Changes to a minibinder against a DUF3013 family protein

The target was a bacterial DUF3013 family protein.

Target sequence: MKKATMLTYLEEQLEKHLGDYEVGLDWDRKNHTIEVIVRLYAENNEQVAIDDVDGTLSEEEFIEFEDGLLFYNPQKSVVDDEEYLVTIPYEGKKGLRKAVLDGFIHYLKVVLDEGQSDLLDFLSDETAEVFELHWEPADFEAMIKKVAETEKEQWIAYPSY

Starting binder sequence: SFRKYFSSLKFAFRVQYKPNAGDFTPDERREIRRLRRRFFRLLREFIRNPDEEIYEKAVEVKEKLEQFFDIDELFEEFKELFRLALELRKKRQ

This is the structural model for those sequences.
């Protein structure tokens, strides 16, 4: 069995636990970052009915929301926090504790489940002016602690060339 | 309302940057993704709390995006949103 890295572990866990969502990974080798890219969709009901007649979908009349969650190296990466929902430091080649990555996966599911519900509410509520995802650092930390109660301490390394 | 204007800006930006914009390198696509995200975060922040500093930051993002796309029409719509929001803020003060 190949030893997991942050990249392969995240890829596996995202597919396993978040397979209902469109989630991607982007490894920037030059800037030493791994980004988790999430997309949420909602159907635009006003336009869906227009073109069903020809069997063409039409048109994607889906509203798309995209955001990013970044793992970075504080000593090497250039990062603008305003470009991400959250930025999470990893510890060089050592990477991150498995409990941190597991807590990330489980908390991200909470964030996306709430975000999908909020997006649908936003589309149906004429008084709502903006939609965005919400990441609460205290809730993330709580999830890490919960997961760590049942896991042996283990590190998942940053991928190498 | 700001919701309709926000949705229109978001739709126009998505349509203009469709998948065939994949004529960009991986590095360029990453930069475009970051700039788009920053622009929409500034727009959302502005809708909640209209402020000239937020507008100035959005101009900086526009200048960087212009290296990849012509976004003049989208930005003119943003300037109008900025003007309307400031007028509404004055009435509440």
């Amino acid at each position: 069995m190949k030893k997991a890295t942050m990249l392969t572990y995240l890829e596996e866990q995202l597919e396993k636990h978040l397979g209902d969502y469109e989630v991607g990974l982007d490894w920037d080798r030059k800037n030493h970052t791994i980004e988790v890219i999430v997309r949420l969709y909602a159907e635009n009901n006003e336009q869906v009915a227009i073109d069903d007649v020809d069997g063409t979908l039409s048109e994607e009349e889906f509203i798309e929301f995209e955001d990013g969650l970044l793992f970075y190296n504080p000593q090497k990466s250039v990062v603008d926090d305003e470009e991400y929902l959250v930025t999470i430091p990893y510890e060089g080649k050592k990477g991150l504790r498995k409990a941190v990555l597991d807590g990330f996966i489980h908390y991200l599911k909470v964030v996306l489940d709430e975000g999908q519900s909020d997006l649908l509410d936003f589309l149906s509520d004429e008084t709502a002016e903006v939609f965005e995802l919400h990441w609460e650092p205290a809730d993330f930390e709580a999830m890490i602690k919960k997961v760590a109660e049942t896991e042996k301490e283990q590190w998942i390394a940053y991928p190498s060339y | 309302s700001f919701r309709k204007y926000f949705s229109s800006l978001k739709f126009a930006f998505r349509v203009q940057y469709k998948p065939n914009a994949g004529d960009f390198t991986p590095d360029e696509r990453r930069e475009i993704r970051r700039l788009r995200r920053r622009f929409f975060r500034l727009l959302r922040e502005f809708i909640r709390n209209p402020d000239e500093e937020i507008y100035e930051k959005a101009v900086e993002v526009k200048e960087k995006l212009e290296q990849f796309f012509d976004i003049d029409e989208l930005f003119e719509e943003f300037k109008e949103l900025f003007r309307l929001a400031l007028e509404l803020r004055k009435k509440r003060q």

All structures and outcomes here were computed from models of the binding interface, and none was measured.

The first candidate carried R41L, in the binder's second helix. R41 formed a salt bridge with target D67, hydrogen-bonded to the backbone of target E82 and lay against target Y84. Predicted binding was far weaker than for the starting design, which remained the running best. No reliable bound arrangement emerged. Leucine has neither a charge nor a side-chain hydrogen-bond donor, so it probably left this acidic site without a partner.

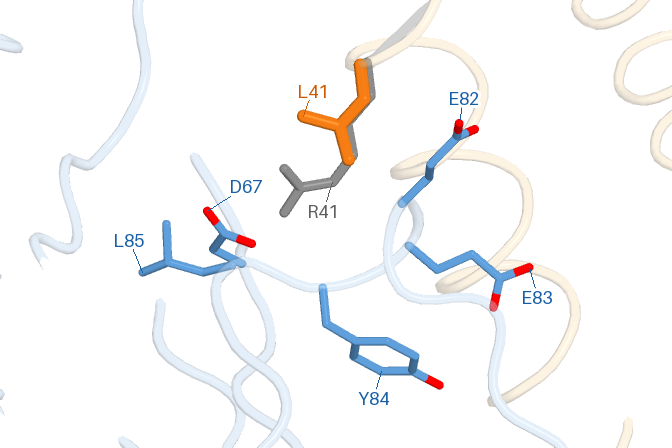
Binder change R41L near target D67, E82 and Y84, with the old side chain in gray, the new one in orange and target residues in blue. In every panel, a dashed line is a polar contact in that particular model; the text follows the consensus of the predictions, so the two can differ.

R41M replaced the same arginine, with its links to target D67, E82 and Y84, by methionine. This candidate scored far below the running best and could not be placed on the target with confidence. Methionine resembles the long, flexible stem of arginine, which suggested that the stem was not enough without the charged tip.

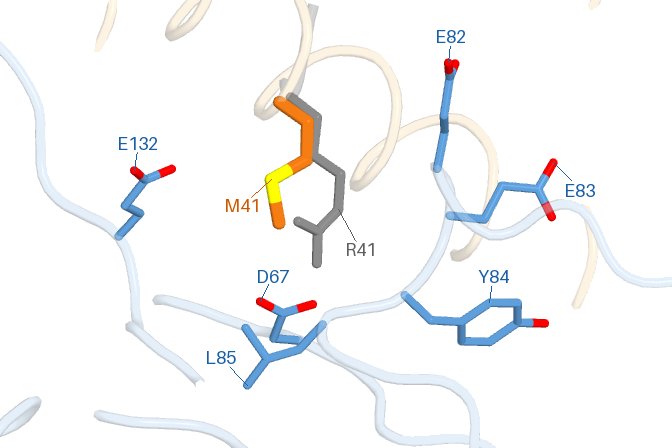
Binder change R41M, laid onto the earlier pose, near target D67, E82, Y84 and E132.

R41Y put tyrosine where the arginine had met target D67, E82 and Y84. Predicted affinity fell sharply, and the starting design stayed in place. The binding mode was again uncertain. Tyrosine can pack and donate a hydrogen bond, but it is neutral, so the salt bridge may have been the important loss.

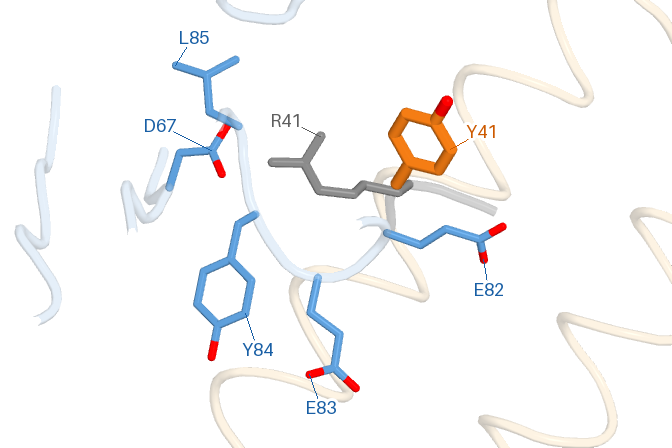
Binder change R41Y, laid onto the earlier pose, near target D67, E82 and Y84.

F11I changed a phenylalanine in the binder's first helix that had no consistent contact with the target. Predicted binding was stronger, and this candidate became the running best. I11 had no lasting partner either, while the binder shifted and its R3 stopped resting against target A128. The contacts did not explain the gain.

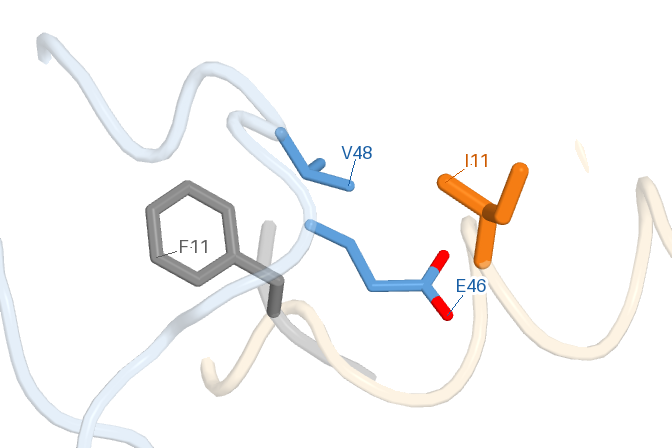
Binder change F11I near target E46 and V48, with the old binder laid onto the new pose.

R34P+R38Q altered the binder's second helix. In the running best, R34 paired with target D28 and lay against target E83, while R38 formed a salt bridge with target E82. The candidate underperformed badly in silico and was dropped. P34 and Q38 both touched target E83, but neither could form a salt bridge. The binder moved, its R30 losing target D28 and its R33 losing target E35. Lost charge and a proline-distorted helix were both plausible causes, and the two changes could not be separated.

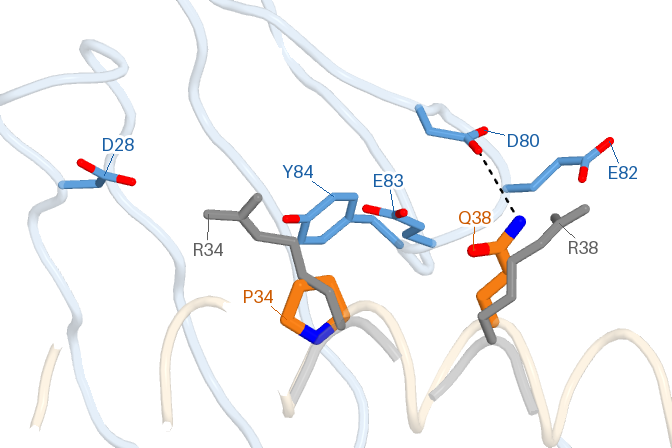
Binder changes R34P+R38Q near target D28, D80, E82 and E83.

N20D placed a negative charge on the binder's first helix, at an asparagine with no regular target partner. Predicted affinity was essentially unchanged, so the running best was kept. Although the pose shifted, D20 also stayed clear of the target, which was probably why an acid was tolerated despite the acidic binding site.

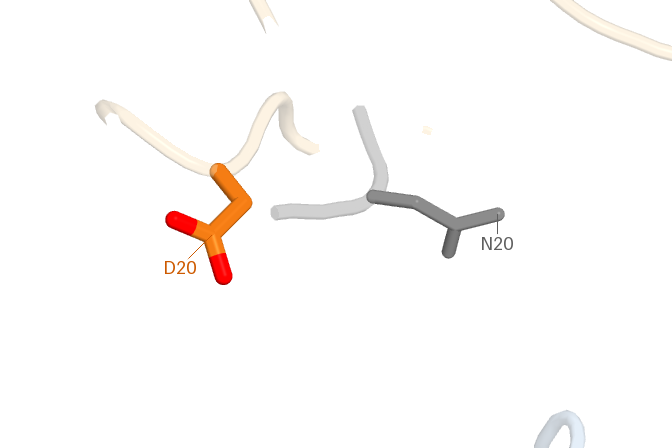
Binder change N20D, with the old binder laid onto the new pose and no target residue near enough to draw.

F13L+R37Y combined changes in the binder's first and second helices. F13 only grazed target F122, whereas R37 formed salt bridges with target E35, E66 and D67 and a hydrogen bond to the backbone of target E83. The pair scored far below the running best and gave no dependable pose. Taking arginine out of that acidic cluster seemed the likelier cause, though a cost from F13L could not be excluded.

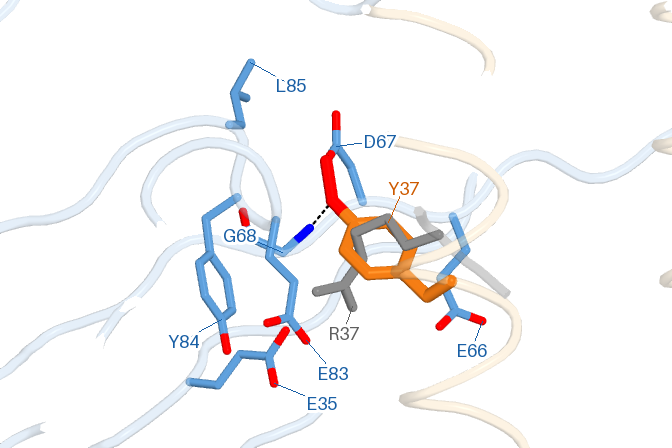
Binder change R37Y among target E35, E66, D67 and E83.

I11Y put an aromatic ring back at binder position 11, where isoleucine had no persistent target contact. The candidate scored about level with the running best, and I11 stayed. Y11 found no stable partner. Since tyrosine did as well as isoleucine, the earlier gain from F11I was hard to attribute simply to removing a bulky ring.

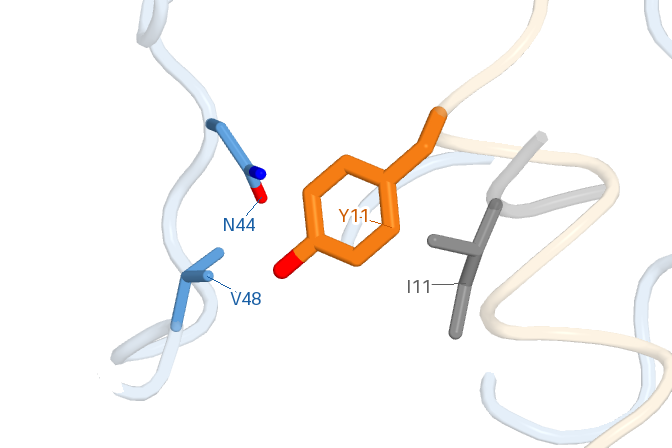
Binder change I11Y near target N44 and V48, with the old binder laid onto the new pose.

I11V shortened the same isoleucine, which lacked a target partner, by one carbon. Predicted binding held steady, and the change was not carried forward. V11 made no consistent contact, although binder K10 now leaned on target I63. The position appeared to accept side chains of quite different sizes.

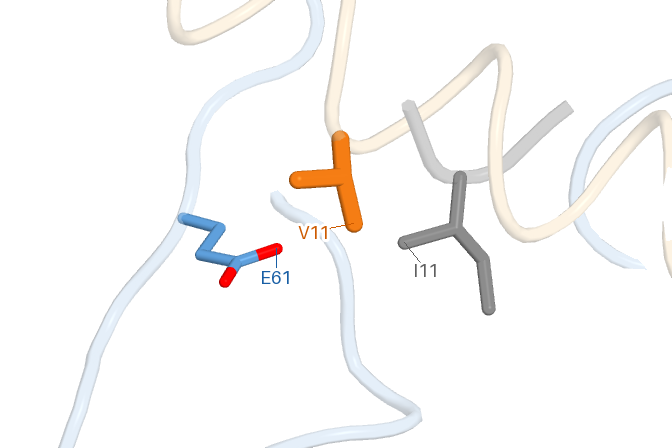
Binder change I11V near target E61, with the old binder laid onto the new pose.

R30N replaced an arginine in the binder's second helix that formed salt bridges with D26 and D28 on a target strand. Predicted affinity was far lower than for the running best, and no well-defined complex resulted. Asparagine is short and neutral, so it probably lacked both the reach and the charge to hold those aspartates.

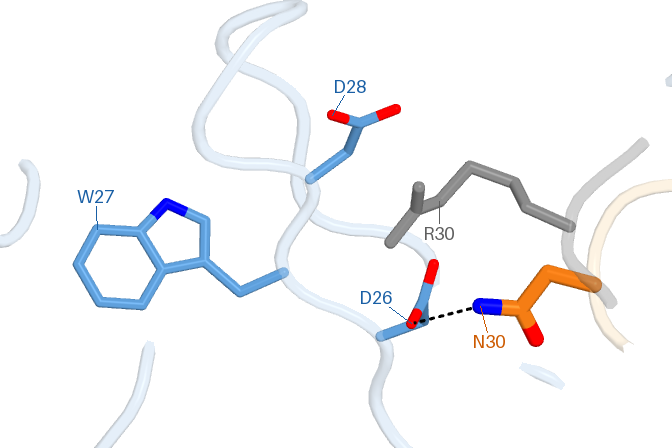
Binder change R30N beside target D26, W27 and D28.

Q16K added a positive charge to the binder's first helix, at a glutamine that did not regularly meet the target. There was no appreciable change in predicted binding, and the running best stood. K16 found no partner either. Extra positive charge seemed to offer little unless it engaged a target acid.

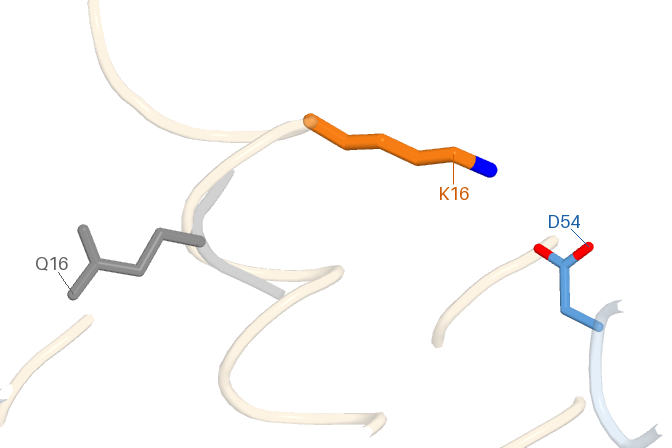
Binder change Q16K near target D54, with the old binder laid onto the new pose.

N20G+R37M changed binder N20, which was free of lasting contacts, and binder R37, which engaged target E35, E66, D67 and E83. Predicted affinity decreased, and the pair was set aside. G20 remained without a partner, while M37 lay against target E66 and D67 with no salt bridges. In the shifted pose, binder R3 gained a hydrogen bond to the backbone of target A128. Methionine packing was probably an incomplete substitute for charge pairing, but glycine could also have loosened the first helix.

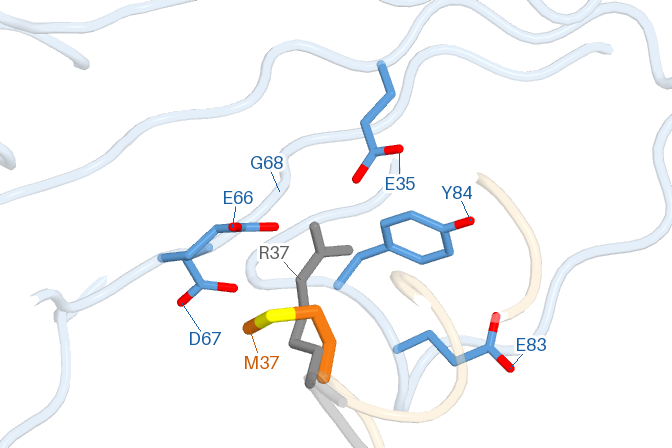
Binder change R37M among target E35, E66, D67 and E83.

Y17T+R37L replaced binder Y17, a first-helix residue with no sustained target contact, along with the arginine that bridged target E35, E66 and D67. Predicted binding was much weaker than for the running best, and the binder's placement was uncertain. Every candidate lacking R37 had now lost ground, consistent with a need for positive charge there, although each had carried a second change.

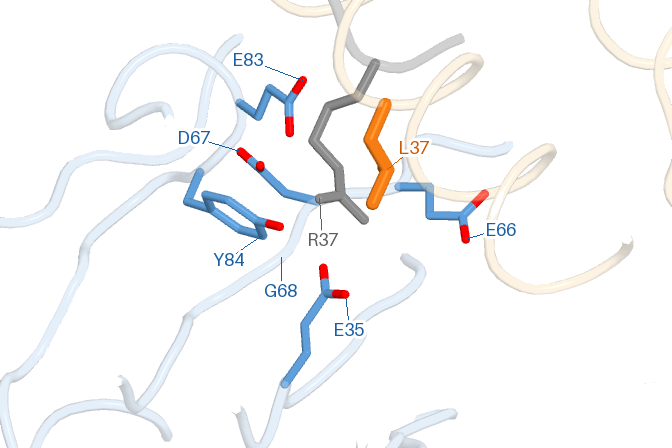
Binder change R37L among target E35, E66, D67 and E83.

R41P introduced proline into the binder's second helix. In the running best, R41 paired with target D67, hydrogen-bonded to the backbone of target E82 and E83, and rested on target Y84. The candidate underperformed in silico and was not kept. P41 had no lasting contact, and the binder settled differently. Binder R29 paired with target E66 but approached the like-charged target R39, binder R30 traded target D28 for E35, and binder D27 lost target K30. The new salt bridges may explain why the drop was smaller than with other R41 replacements, though those had been made before F11I.

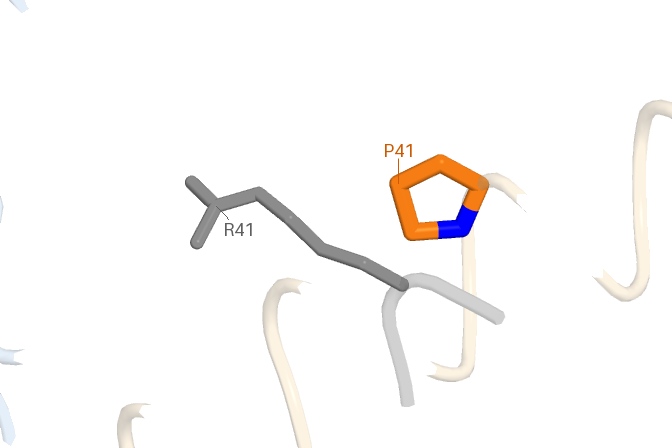
Binder change R41P, with the old binder laid onto the new pose and no target residue near enough to draw.

F6Y+P19K altered the binder's first helix, where F6 just brushed target E129 and P19 had no regular partner. Predicted affinity increased, and the candidate, which retained I11, became the running best. Y6 lightly touched target F65, and K19 lay against target D52. As the pose shifted, binder I11 met target E60, binder R14 formed a salt bridge with that same glutamate, and binder R3 hydrogen-bonded to the backbone of target A128. Replacing proline may have steadied the helix while bringing a positive charge near an acid, but neither change was tested alone.

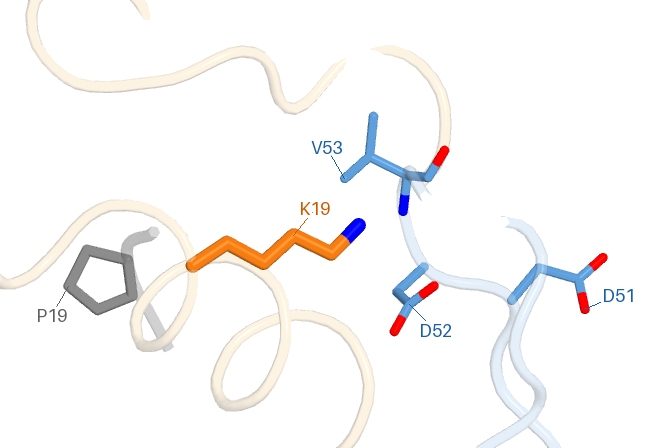
Binder change P19K near target D51, D52 and V53, with the old binder laid onto the new pose.

R14P+R30M replaced two binder arginines. R14 paired with target E60 and hydrogen-bonded to the backbone of target F62, while R30 bridged target D26 and D28. The candidate scored far below the running best, with no trustworthy bound structure. The result agreed with R30N, although losing R14 and putting proline within the first helix could also have contributed.

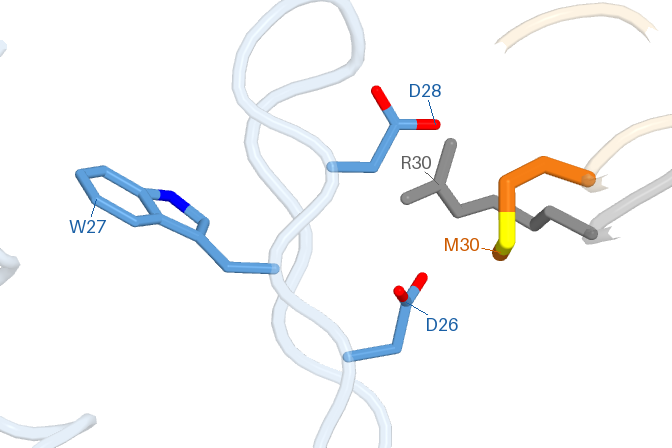
Binder change R30M beside target D26, W27 and D28.

R3I+R30W changed binder R3, which hydrogen-bonded to the backbone of target F122, D125 and A128, together with binder R30, the partner of target D26 and D28. Predicted affinity dropped steeply, leaving the running best as it was. The model offered no convincing pose. An isoleucine side chain cannot donate hydrogen bonds and tryptophan cannot form salt bridges, so either change could have been costly.

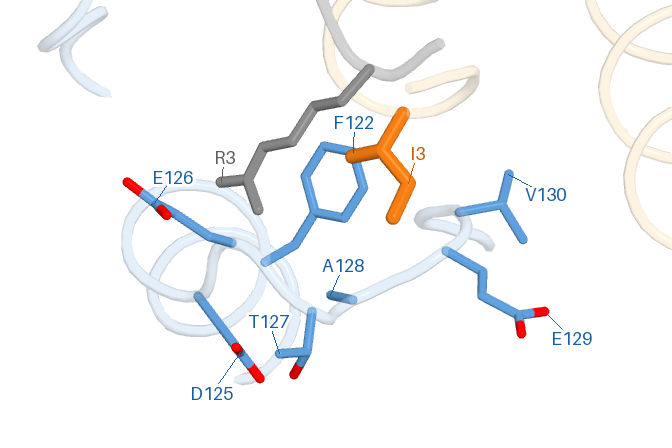
Binder change R3I near target F122, D125, E126 and A128.

K10F exchanged a lysine in the binder's first helix that lay against target I63 and F65 without forming a salt bridge. The candidate outperformed the running best in silico and took its place. F10 kept the same neighbours, binder Y6 now nestled against target F122 and V130, and binder R3 touched target E126. Binder R14 lost its hydrogen bond to target F62, and binder R38 its packing against target E83. An aromatic ring probably suited this hydrophobic patch better than lysine, whose charge is costly to shield from water.

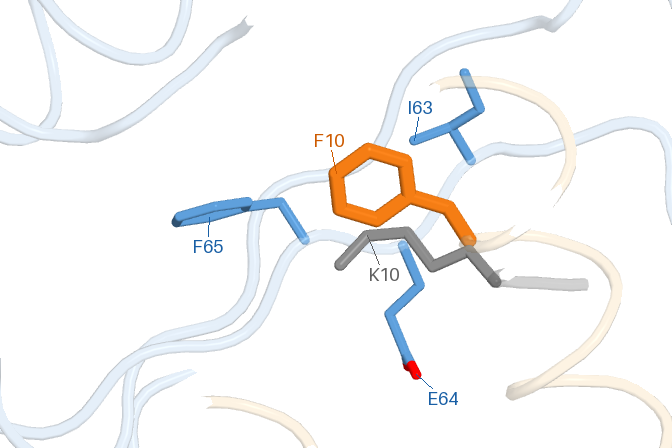
Binder change K10F beside target I63, E64 and F65.

The best design overall carried F6Y+K10F+F11I+P19K. Its predicted binding was far stronger than that of the starting design, and its interface was modelled with confidence.

Final binder sequence: SFRKYYSSLFIAFRVQYKKNAGDFTPDERREIRRLRRRFFRLLREFIRNPDEEIYEKAVEVKEKLEQFFDIDELFEEFKELFRLALELRKKRQ

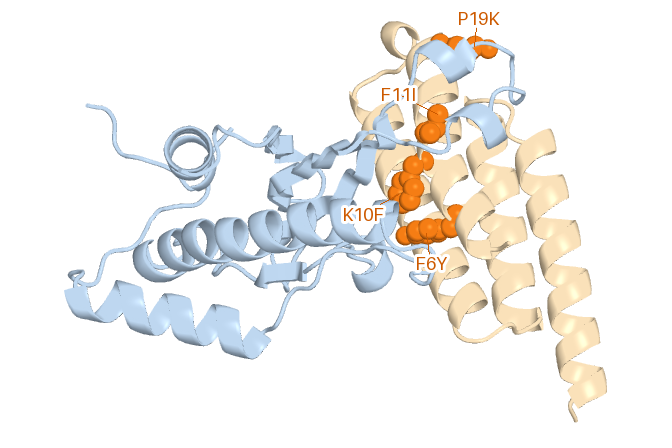
The whole final complex, with the target in pale blue, the binder in pale orange and side chains that differ from the start as orange spheres.

Against this target, the predictions favored long, positively charged side chains along the binder's second helix. The clearest cases were binder R30, facing target D26 and D28, and binder R41, facing target D67 and the backbone around E82, since single replacements of either lowered predicted affinity. Binder R37, beside target E35 and E66, appeared to need arginine too, on the evidence of paired changes. Binder R34, R38, R3 and R14 were likewise replaced only in pairs, all of which scored far lower. Binder R33, R44 and R48 made further salt bridges but were never varied.

On the binder's first helix, the predictions favored a hydrophobic ring at position 10, against target I63 and F65, and the combination of Y6 and K19, although K19 had no steady contact in the final model. At position 11, isoleucine scored above phenylalanine, with valine and tyrosine about equal to isoleucine. Adding charge at positions 16 and 20, which lacked target partners, made little difference. The predictions argued against exchanging interface arginines for neutral residues, whether aliphatic, aromatic or polar, and against putting proline in their place within a helix.